# A Minibinder Against a Nocardiaceae DUF7448 Domain-Containing Protein

The target is a DUF7448 domain-containing protein from Nocardiaceae.

Target sequence: MDEPINSLVGKTIKNIYMSDEYLKFDTDQGEVSFSVYGDCCSHSYFYDFIGVDKLLNNGPVVSAREVELKESDPRGVVPEHEHEYEYESIKVYGYEIVTEDPNFGPVTTVFSFRNSSNGYYGGELESCSEAPVGLKQITKDVLSPDDLEQVIIEI

Starting binder sequence: RRVSFKELAASATSLGDAYSIIQLLVAYLVRNARTKKGYTPEQFDADLRELRDGMVERFPPENHELIEEAIEEFIARRLQ

Structure prediction before any mutation:
């Protein structure tokens, strides 16, 4: 079956909106949005998004796919200091979006979501017909969810 | 077995691939600098040297200036 992320292929990304639960792309062909699902006793959440500038400034998406994160891929190995608690098991689901850059040729933008559990569960990226309003627009890389925090100062 | 930053950088197969790998690895280095207790400026510099060494080993000298410019751009952009 085709992966949900394949729906970006051939579309030019105009704006990107991100939260821990939703990822929304405004494209030249309408909204393409995603959410993450966690099995049973697990929690899925979007984590990082790297290469935002190239994705926003290049032409149509050439390819988009989930990446099998082999043991040699650092994206699939979560450093100990990034765990929230002892015995947390984190699975990483990586995605690659390729665009053609006038200077470098094909370049890859990546994003990931994580699934946190006791080790027996996983998650899934799902298509979303309409993402909620109020998601943060991103214009530069998101290195971790801390980059998505909004400080609301009430007067 | 974990793959070192030098080995990963040296795995680049094209200039666009190198740009993309630099982009990813610098992001990880900056994230470590923000979040890892005890991660020193010396360790950050050492990790950057490993990245540079891998790219220098993989690509001929005519590409090295572009590679260095990309690394410096990514660091500057992410430290803002």
């Amino acid at each position: 079956m085709d992966e949900p992320i394949n729906s970006l292929v051939g579309k030019t990304i105009k704006n990107i909106y991100m939260s821990d639960e939703y990822l929304k792309f405004d494209t030249d062909q309408g909204e393409v949005s995603f959410s993450v699902y966690g099995d049973c006793c697990s929690h899925s959440y979007f984590y990082d998004f790297i290469g935002v500038d190239k994705l926003l400034n290049n032409g149509p998406v050439v390819s988009a796919r989930e990446v099998e994160l082999k043991e040699s891929d650092p994206r699939g190995v979560v450093p100990e200091h990034e765990h929230e608690y002892e015995y947390e098991s984190i699975k990483v689901y990586g995605y690659e979006i390729v665009t053609e850059d006038p200077n470098f040729g094909p370049v890859t933008t990546v994003f990931s979501f994580r699934n946190s559990s006791n080790g027996y569960y996983g998650g899934e990226l799902e298509s979303c017909s309409e993402a909620p309003v109020g998601l943060k627009q991103i214009t530069k890389d998101v290195l971790s969810p801390d980059d998505l925090e909004q400080v609301i100062i009430e007067i | 077995r974990r793959v070192s930053f030098k080995e990963l950088a040296a795995s680049a197969t094209s200039l666009g691939d190198a740009y993309s790998i630099i982009q990813l690895l610098v992001a990880y280095l900056v994230r470590n600098a923000r979040t890892k207790k005890g991660y020193t400026p010396e360790q950050f510099d050492a990790d950057l040297r490993e990245l540079r060494d891998g790219m220098v080993e993989r690509f001929p000298p005519e590409n090295h200036e572009l590679i260095e410019e990309a690394i410096e751009e990514f660091i500057a952009r992410r430290l803002q």

The structures and binding changes described here were computed with a structure prediction model and were never measured in a laboratory.

## p.Tyr19Asn

The starting design served as the first current lead. Its Tyr19, on the binder's second helix, lay against the target's Lys54, Phe104 and Val107. This substitution replaced the large aromatic ring with a short, polar amide.

The predicted outcome was a loss of affinity, so Tyr19 stayed. In the model, Asn19 still reached Phe104 and Val107 but no longer covered Lys54, and the binder shifted in its placement. Asparagine probably offers too little nonpolar surface to replace tyrosine beside Phe104.

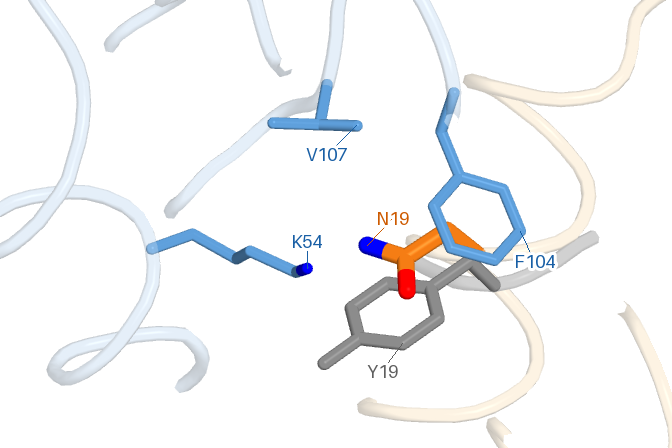
Close-up of p.Tyr19Asn, with the old side chain in gray, the new one in orange and the target's Lys54, Phe104 and Val107 in blue. The close-ups each come from a single predicted structure, whose polar contacts are dashed; the text goes by what most predictions agree on, which may be fewer bonds.

## p.Arg2Lys

Arg2 sits in the loop at the start of the binder, where its side chain rested on the target's Val77. Lysine keeps the positive charge but has a differently shaped end.

Grafting p.Arg2Lys onto the current lead was predicted to leave its grip on the target essentially unchanged, and the substitution was not carried forward. Lys2 lost the contact with Val77 and made only a glancing approach to Ser72. The contact with Val77 was probably worth little, since losing it cost nothing noticeable.

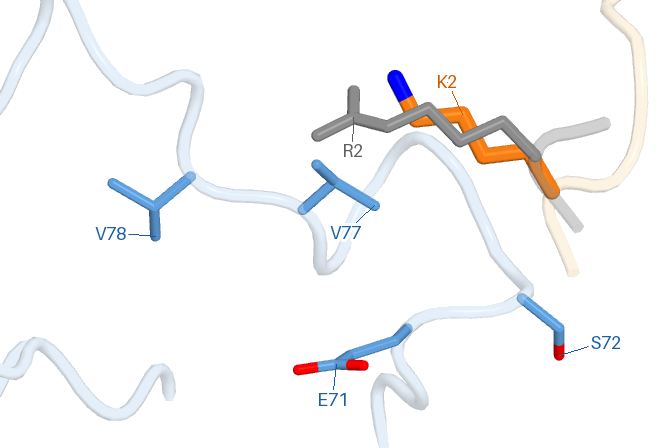
Close-up of p.Arg2Lys, with the target's Glu71, Ser72, Val77 and Val78.

## p.Tyr19Met

This design returned to Tyr19, still seated against the target's Lys54, Phe104 and Val107. Methionine is flexible and nonpolar, with no ring and no hydroxyl group.

On this binder, p.Tyr19Met was predicted to bind the target about as well as the current lead, which kept its tyrosine. Met19 held on to Lys54 and Phe104 but not Val107. Nearby, the binder's Gln23 lost its hydrogen bond to the backbone of the target's Thr108, along with its contacts to Ile50 and Gly51. Methionine's nonpolar bulk probably stood in for much of the ring's contact surface, as asparagine's could not.

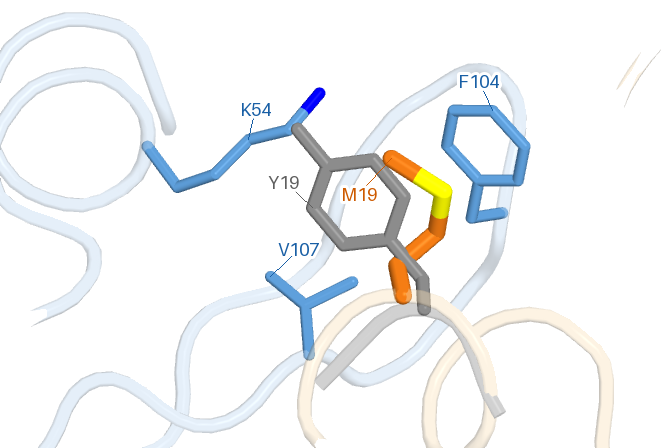
Close-up of p.Tyr19Met, with the target's Lys54, Phe104 and Val107.

## p.Ser20Leu

Ser20, one position along the same helix, touched the target's Thr108 and used its side chain to hydrogen-bond to that residue's backbone. Leucine is larger and cannot form such a bond through its side chain.

Computationally, the binder carrying p.Ser20Leu bound unfavorably compared with the current lead, and serine was retained. Leu20 sat against Thr108 and gained contact with Val110, but the hydrogen bond was gone, as was the one from Gln23 to Thr108. The extra nonpolar contact apparently did not make up for a bulkier side chain without serine's polarity.

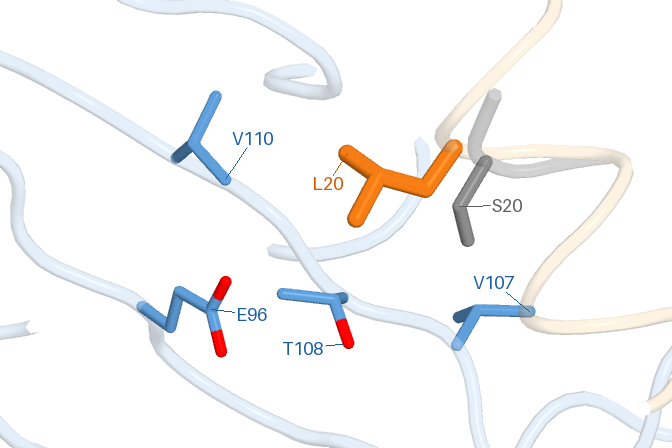
Close-up of p.Ser20Leu, with the target's Glu96, Val107, Thr108 and Val110.

## p.Ala70Leu

Ala70 lies on the binder's fourth helix and had no lasting contact with the target. Leucine extends a longer, nonpolar side chain from the same place.

Computed against the current lead, p.Ala70Leu came out strongly positive for binding, a large predicted gain. It became the new current lead. Leu70 now lay against the target's Phe104, taking over from the binder's Leu66, which lost its contact there. Tyr19 gained a hydrogen bond to Asp53, and Gln23 gained bonds to Asp53 and Asp141 while giving up its bond to Thr108. A likely reason for the gain is that leucine supplies nonpolar surface to an aromatic residue that alanine was too short to reach.

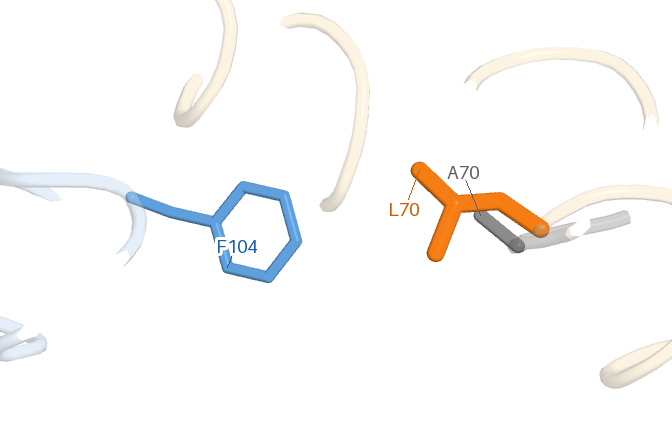
Close-up of p.Ala70Leu, with the target's Phe104.

## p.Ser20Asn

With Leu70 in place, Ser20 still touched Thr108 and hydrogen-bonded to its backbone. Asparagine is also polar, but larger.

The p.Ser20Asn variant was predicted to engage the target less strongly than the current lead did, and it was set aside. Asn20 kept the bond to Thr108 and added contact with Val107. Elsewhere, the backbone hydrogen bond between the binder's Gly16 and Phe104 disappeared, as did the bonds from Tyr19 and Gln23 to Asp53. Because the bond at position 20 survived, its loss cannot explain both failed replacements of Ser20; excess size is the likelier shared problem.

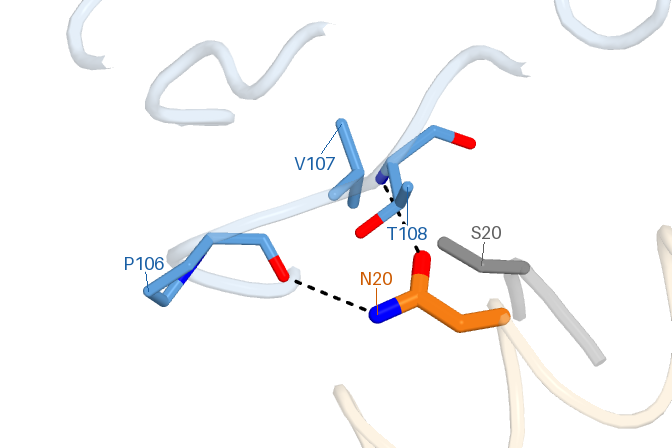
Close-up of p.Ser20Asn, with the target's Pro106, Val107 and Thr108.

## p.Arg1Met

Arg1, the first residue of the binder, only grazed the target's Ser72. Methionine removes its positive charge and leaves a nonpolar side chain.

The predicted outcome was a loss of affinity, and Arg1 was kept. Met1 settled against the target's Glu71, while the binder's Val3 and Leu25 picked up contacts with Pro74 and Leu24 lost one with Ile50. A nonpolar side chain is probably a poor partner for the acidic Glu71, though the contacts alone do not settle the matter.

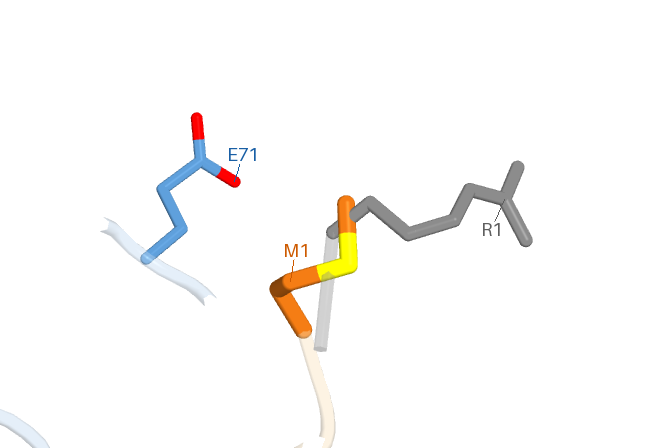
Close-up of p.Arg1Met, with the target's Glu71.

## p.Val3Phe

Val3, in the same opening loop, touched the target's Ser72. Phenylalanine is a much larger, aromatic side chain.

Grafting p.Val3Phe onto the current lead was predicted to leave its grip on the target much the same, so valine remained. Phe3 kept Ser72 and spread onto Pro74 and Val77. At the same time, the hydrogen bonds from Tyr19 to Asp53 and from Gln23 to Asp53 and Asp141 were lost. The new nonpolar contact may have been offset by those losses.

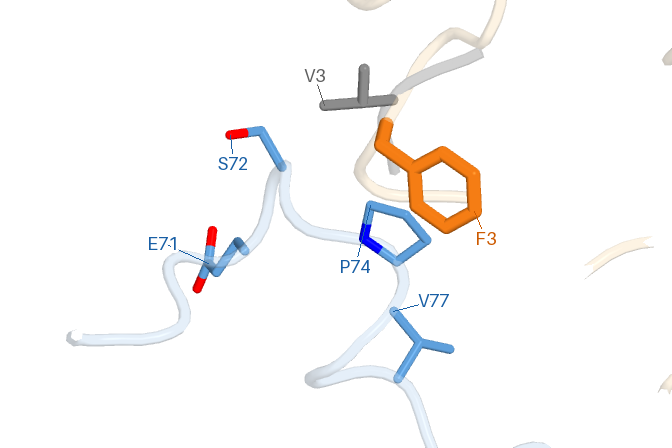
Close-up of p.Val3Phe, with the target's Glu71, Ser72, Pro74 and Val77.

## p.Tyr19Asn Again

The earlier substitution was now tried beside Leu70. In this setting Tyr19 touched the target's Lys54 and Phe104 and also hydrogen-bonded to Asp53.

On this binder, p.Tyr19Asn was predicted to bind the target more loosely than the current lead, and tyrosine stayed. Asn19 kept contact with Phe104 and formed a hydrogen bond to Lys54, but the bond to Asp53 was gone. As before, the small amide probably could not replace the ring's broad surface, even with a hydrogen bond of its own.

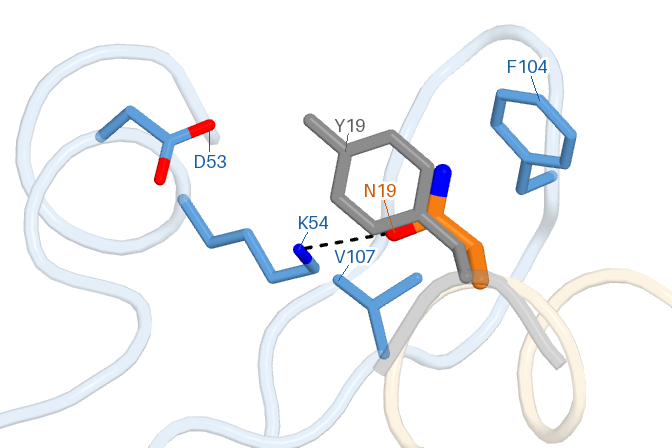
Close-up of p.Tyr19Asn in the Leu70 design, with the target's Asp53, Lys54, Phe104 and Val107.

## p.Gly16Asp

Gly16, near the start of the second helix, has no side chain. Its backbone formed a hydrogen bond with the backbone of the target's Phe104. Aspartate adds both bulk and negative charge.

Computationally, the binder carrying p.Gly16Asp bound very unfavorably compared with the current lead, a large predicted loss. Glycine was retained. The backbone bond vanished, and Asp16 made only slight contact with Phe104 and Pro106. Ser20 lost its contact with Thr108, and Tyr19 and Gln23 lost their bonds to Asp53. The likely cause is a bulky, charged group forced into a close approach beside nonpolar residues.

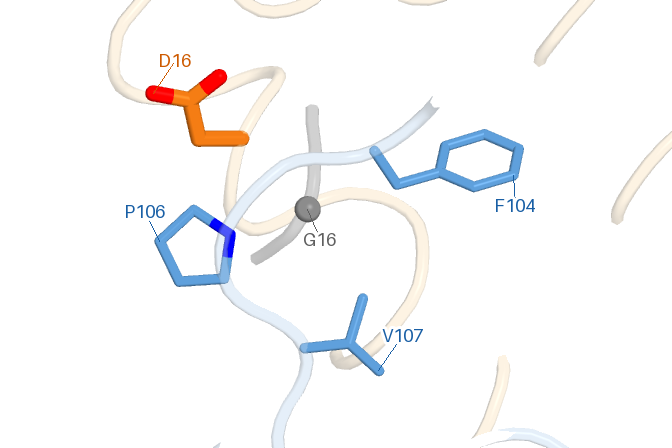
Close-up of p.Gly16Asp, with the target's Phe104, Pro106 and Val107.

## p.Tyr19Leu

Tyr19 still covered the target's Lys54 and Phe104 and hydrogen-bonded to Asp53. Leucine is nonpolar and has no hydroxyl group.

Computed against the current lead, p.Tyr19Leu came out negative for binding, and it was not adopted. Leu19 kept both Lys54 and Phe104 but could not bond to Asp53. Gln23 also lost its bonds to Asp53 and Asp141, although it regained one to the backbone of Thr108. Nonpolar contact was therefore probably not enough here without tyrosine's polar group.

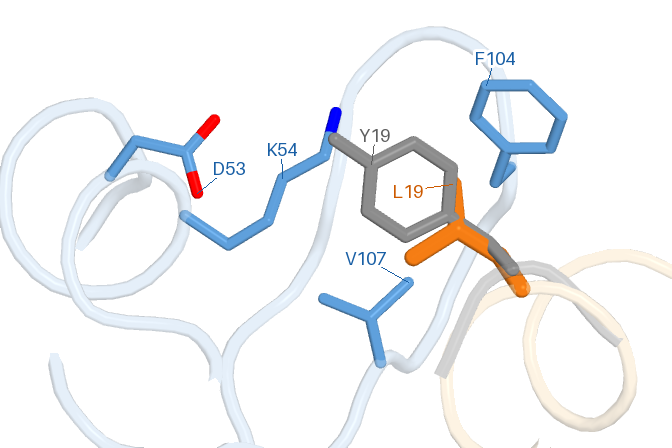
Close-up of p.Tyr19Leu, with the target's Asp53, Lys54, Phe104 and Val107.

## p.Arg78Met

Arg78, near the end of the fourth helix, formed a salt bridge with the target's Asp141 and lay against Leu143. Methionine gives up the charge for a flexible, nonpolar side chain.

The p.Arg78Met variant was predicted to engage the target more strongly than the current lead did, and it became the new current lead. Yet Met78 only skimmed Asp141, and the binder's Arg31 lost its contact with Leu143. The listed contacts do not explain this gain; at most, they suggest that the salt bridge was worth less than it appeared.

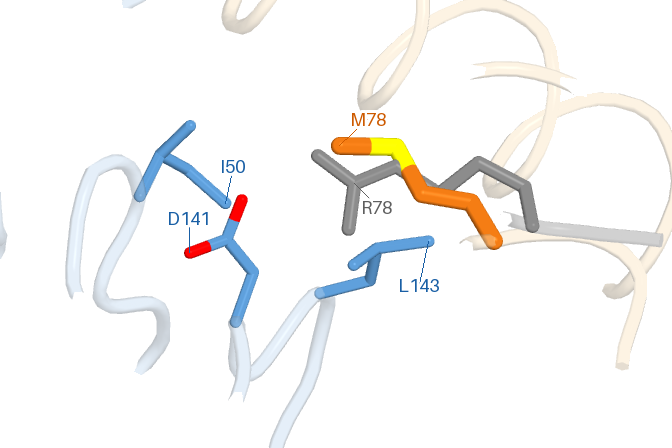
Close-up of p.Arg78Met, with the target's Ile50, Asp141 and Leu143.

## p.Lys37Gln

Lys37, in the loop after the second helix, had no lasting contact with the target. Glutamine removes its charge but remains polar.

The predicted outcome was essentially no change in affinity, and lysine stayed. Gln37 made no lasting contact either, which fits a position that lies away from the interface.

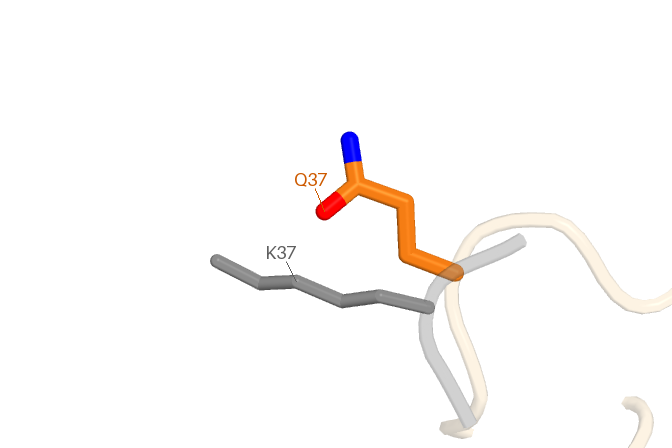
Close-up of p.Lys37Gln, where no target residue is close enough to be drawn.

## p.Arg77Asn

Arg77, on the fourth helix, formed a salt bridge with the target's Asp53. Asparagine is shorter and uncharged.

Grafting p.Arg77Asn onto the current lead was predicted to leave its grip on the target about the same, and arginine was kept. Asn77 had no lasting contact with the target. The salt bridge was probably expendable because Tyr19 and Gln23 also bonded to Asp53.

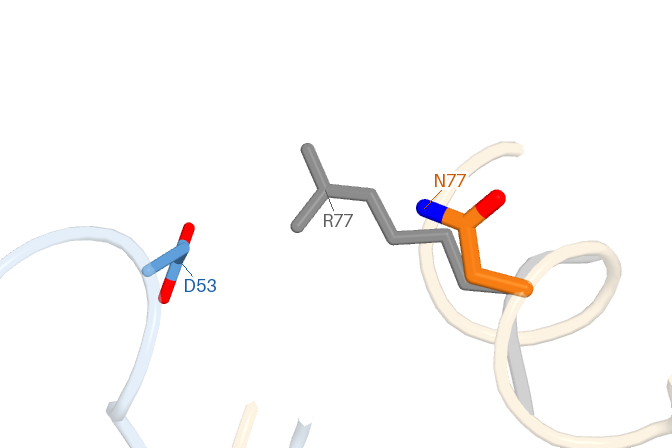
Close-up of p.Arg77Asn, with the target's Asp53.

## p.Val3Phe Again

The loop substitution was repeated, now with both Leu70 and Met78 present. Val3 again touched only the target's Ser72.

On this binder, p.Val3Phe was predicted to bind the target more tightly than the current lead, and it was carried forward as the new one. Phe3 reached Ser72, Pro74 and Val77, as it had before. This time the bonds to Asp53 and Asp141 survived, Leu24 gained contact with Pro74, and Met78 came to rest on Leu143. The large ring probably helps by covering more nonpolar surface, provided the polar contacts elsewhere are kept.

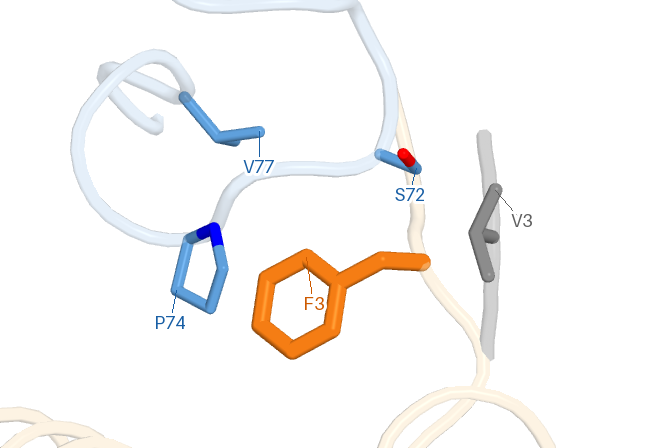
Close-up of p.Val3Phe in the Leu70 and Met78 design, with the target's Ser72, Pro74 and Val77.

## p.Leu24Ile

Leu24, on the second helix, touched the target's Pro74 and Arg75. Isoleucine is equally nonpolar and similar in size, but branches differently.

Computationally, the binder carrying p.Leu24Ile bound comparably to the current lead, which kept leucine. Ile24 held Arg75 and exchanged Pro74 for Val110. One nonpolar contact probably made up for the other.

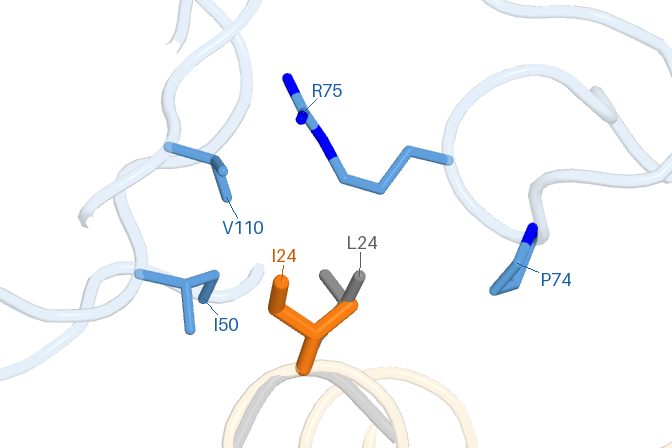
Close-up of p.Leu24Ile, with the target's Ile50, Pro74, Arg75 and Val110.

## The Resulting Design

The overall best was the starting design carrying p.Val3Phe + p.Ala70Leu + p.Arg78Met. Its predicted binding was far better than that of the starting design, and the model was confident of the interface.

Final binder sequence: RRFSFKELAASATSLGDAYSIIQLLVAYLVRNARTKKGYTPEQFDADLRELRDGMVERFPPENHELIEELIEEFIARMLQ

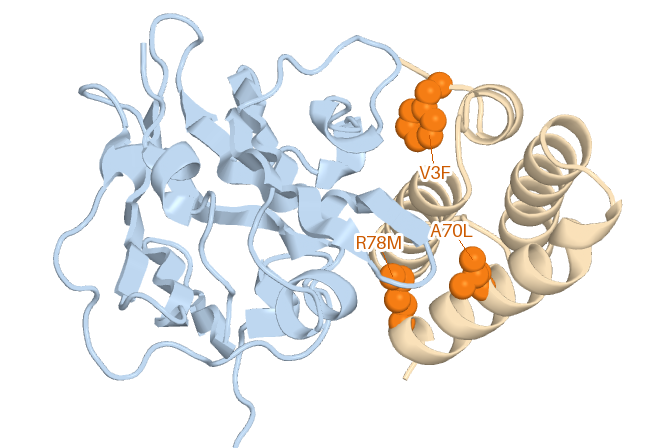
The whole final complex, with the target in pale blue, the binder in pale orange and the side chains that differ from the starting design as orange spheres.

## What This Target Wants from a Binder

The predictions favor nonpolar surface around the target's Phe104. Position 70 needs a side chain long enough to reach it, and leucine gave the largest single gain. Position 19 favors tyrosine, which combines a broad ring with a hydrogen bond to Asp53. Asparagine lost ground in both settings and leucine in the one where it was tried; methionine was tolerated, but only tested before Leu70 arrived.

Where the second helix runs close to the target, small residues are favored: glycine at 16, beside Phe104, and serine at 20, beside Thr108. Bulk at either position is best avoided, and so is negative charge at 16.

At position 3, phenylalanine suits the patch formed by Ser72, Pro74 and Val77, but its benefit appeared only with Met78 present. Methionine is favored over arginine at 78, for reasons the contacts leave open. Position 24 accepts either leucine or isoleucine.

Positive charge deserves a case-by-case judgment. Arg31 pairs with the target's Asp48 and Glu82, and Arg34 with Asp147; neither was varied, so their value is untested. Arginine is favored over methionine at position 1, lysine serves as well as arginine at 2, and the charges at 37 and 77 seem dispensable. A visible salt bridge, then, is not proof of a large contribution to predicted binding.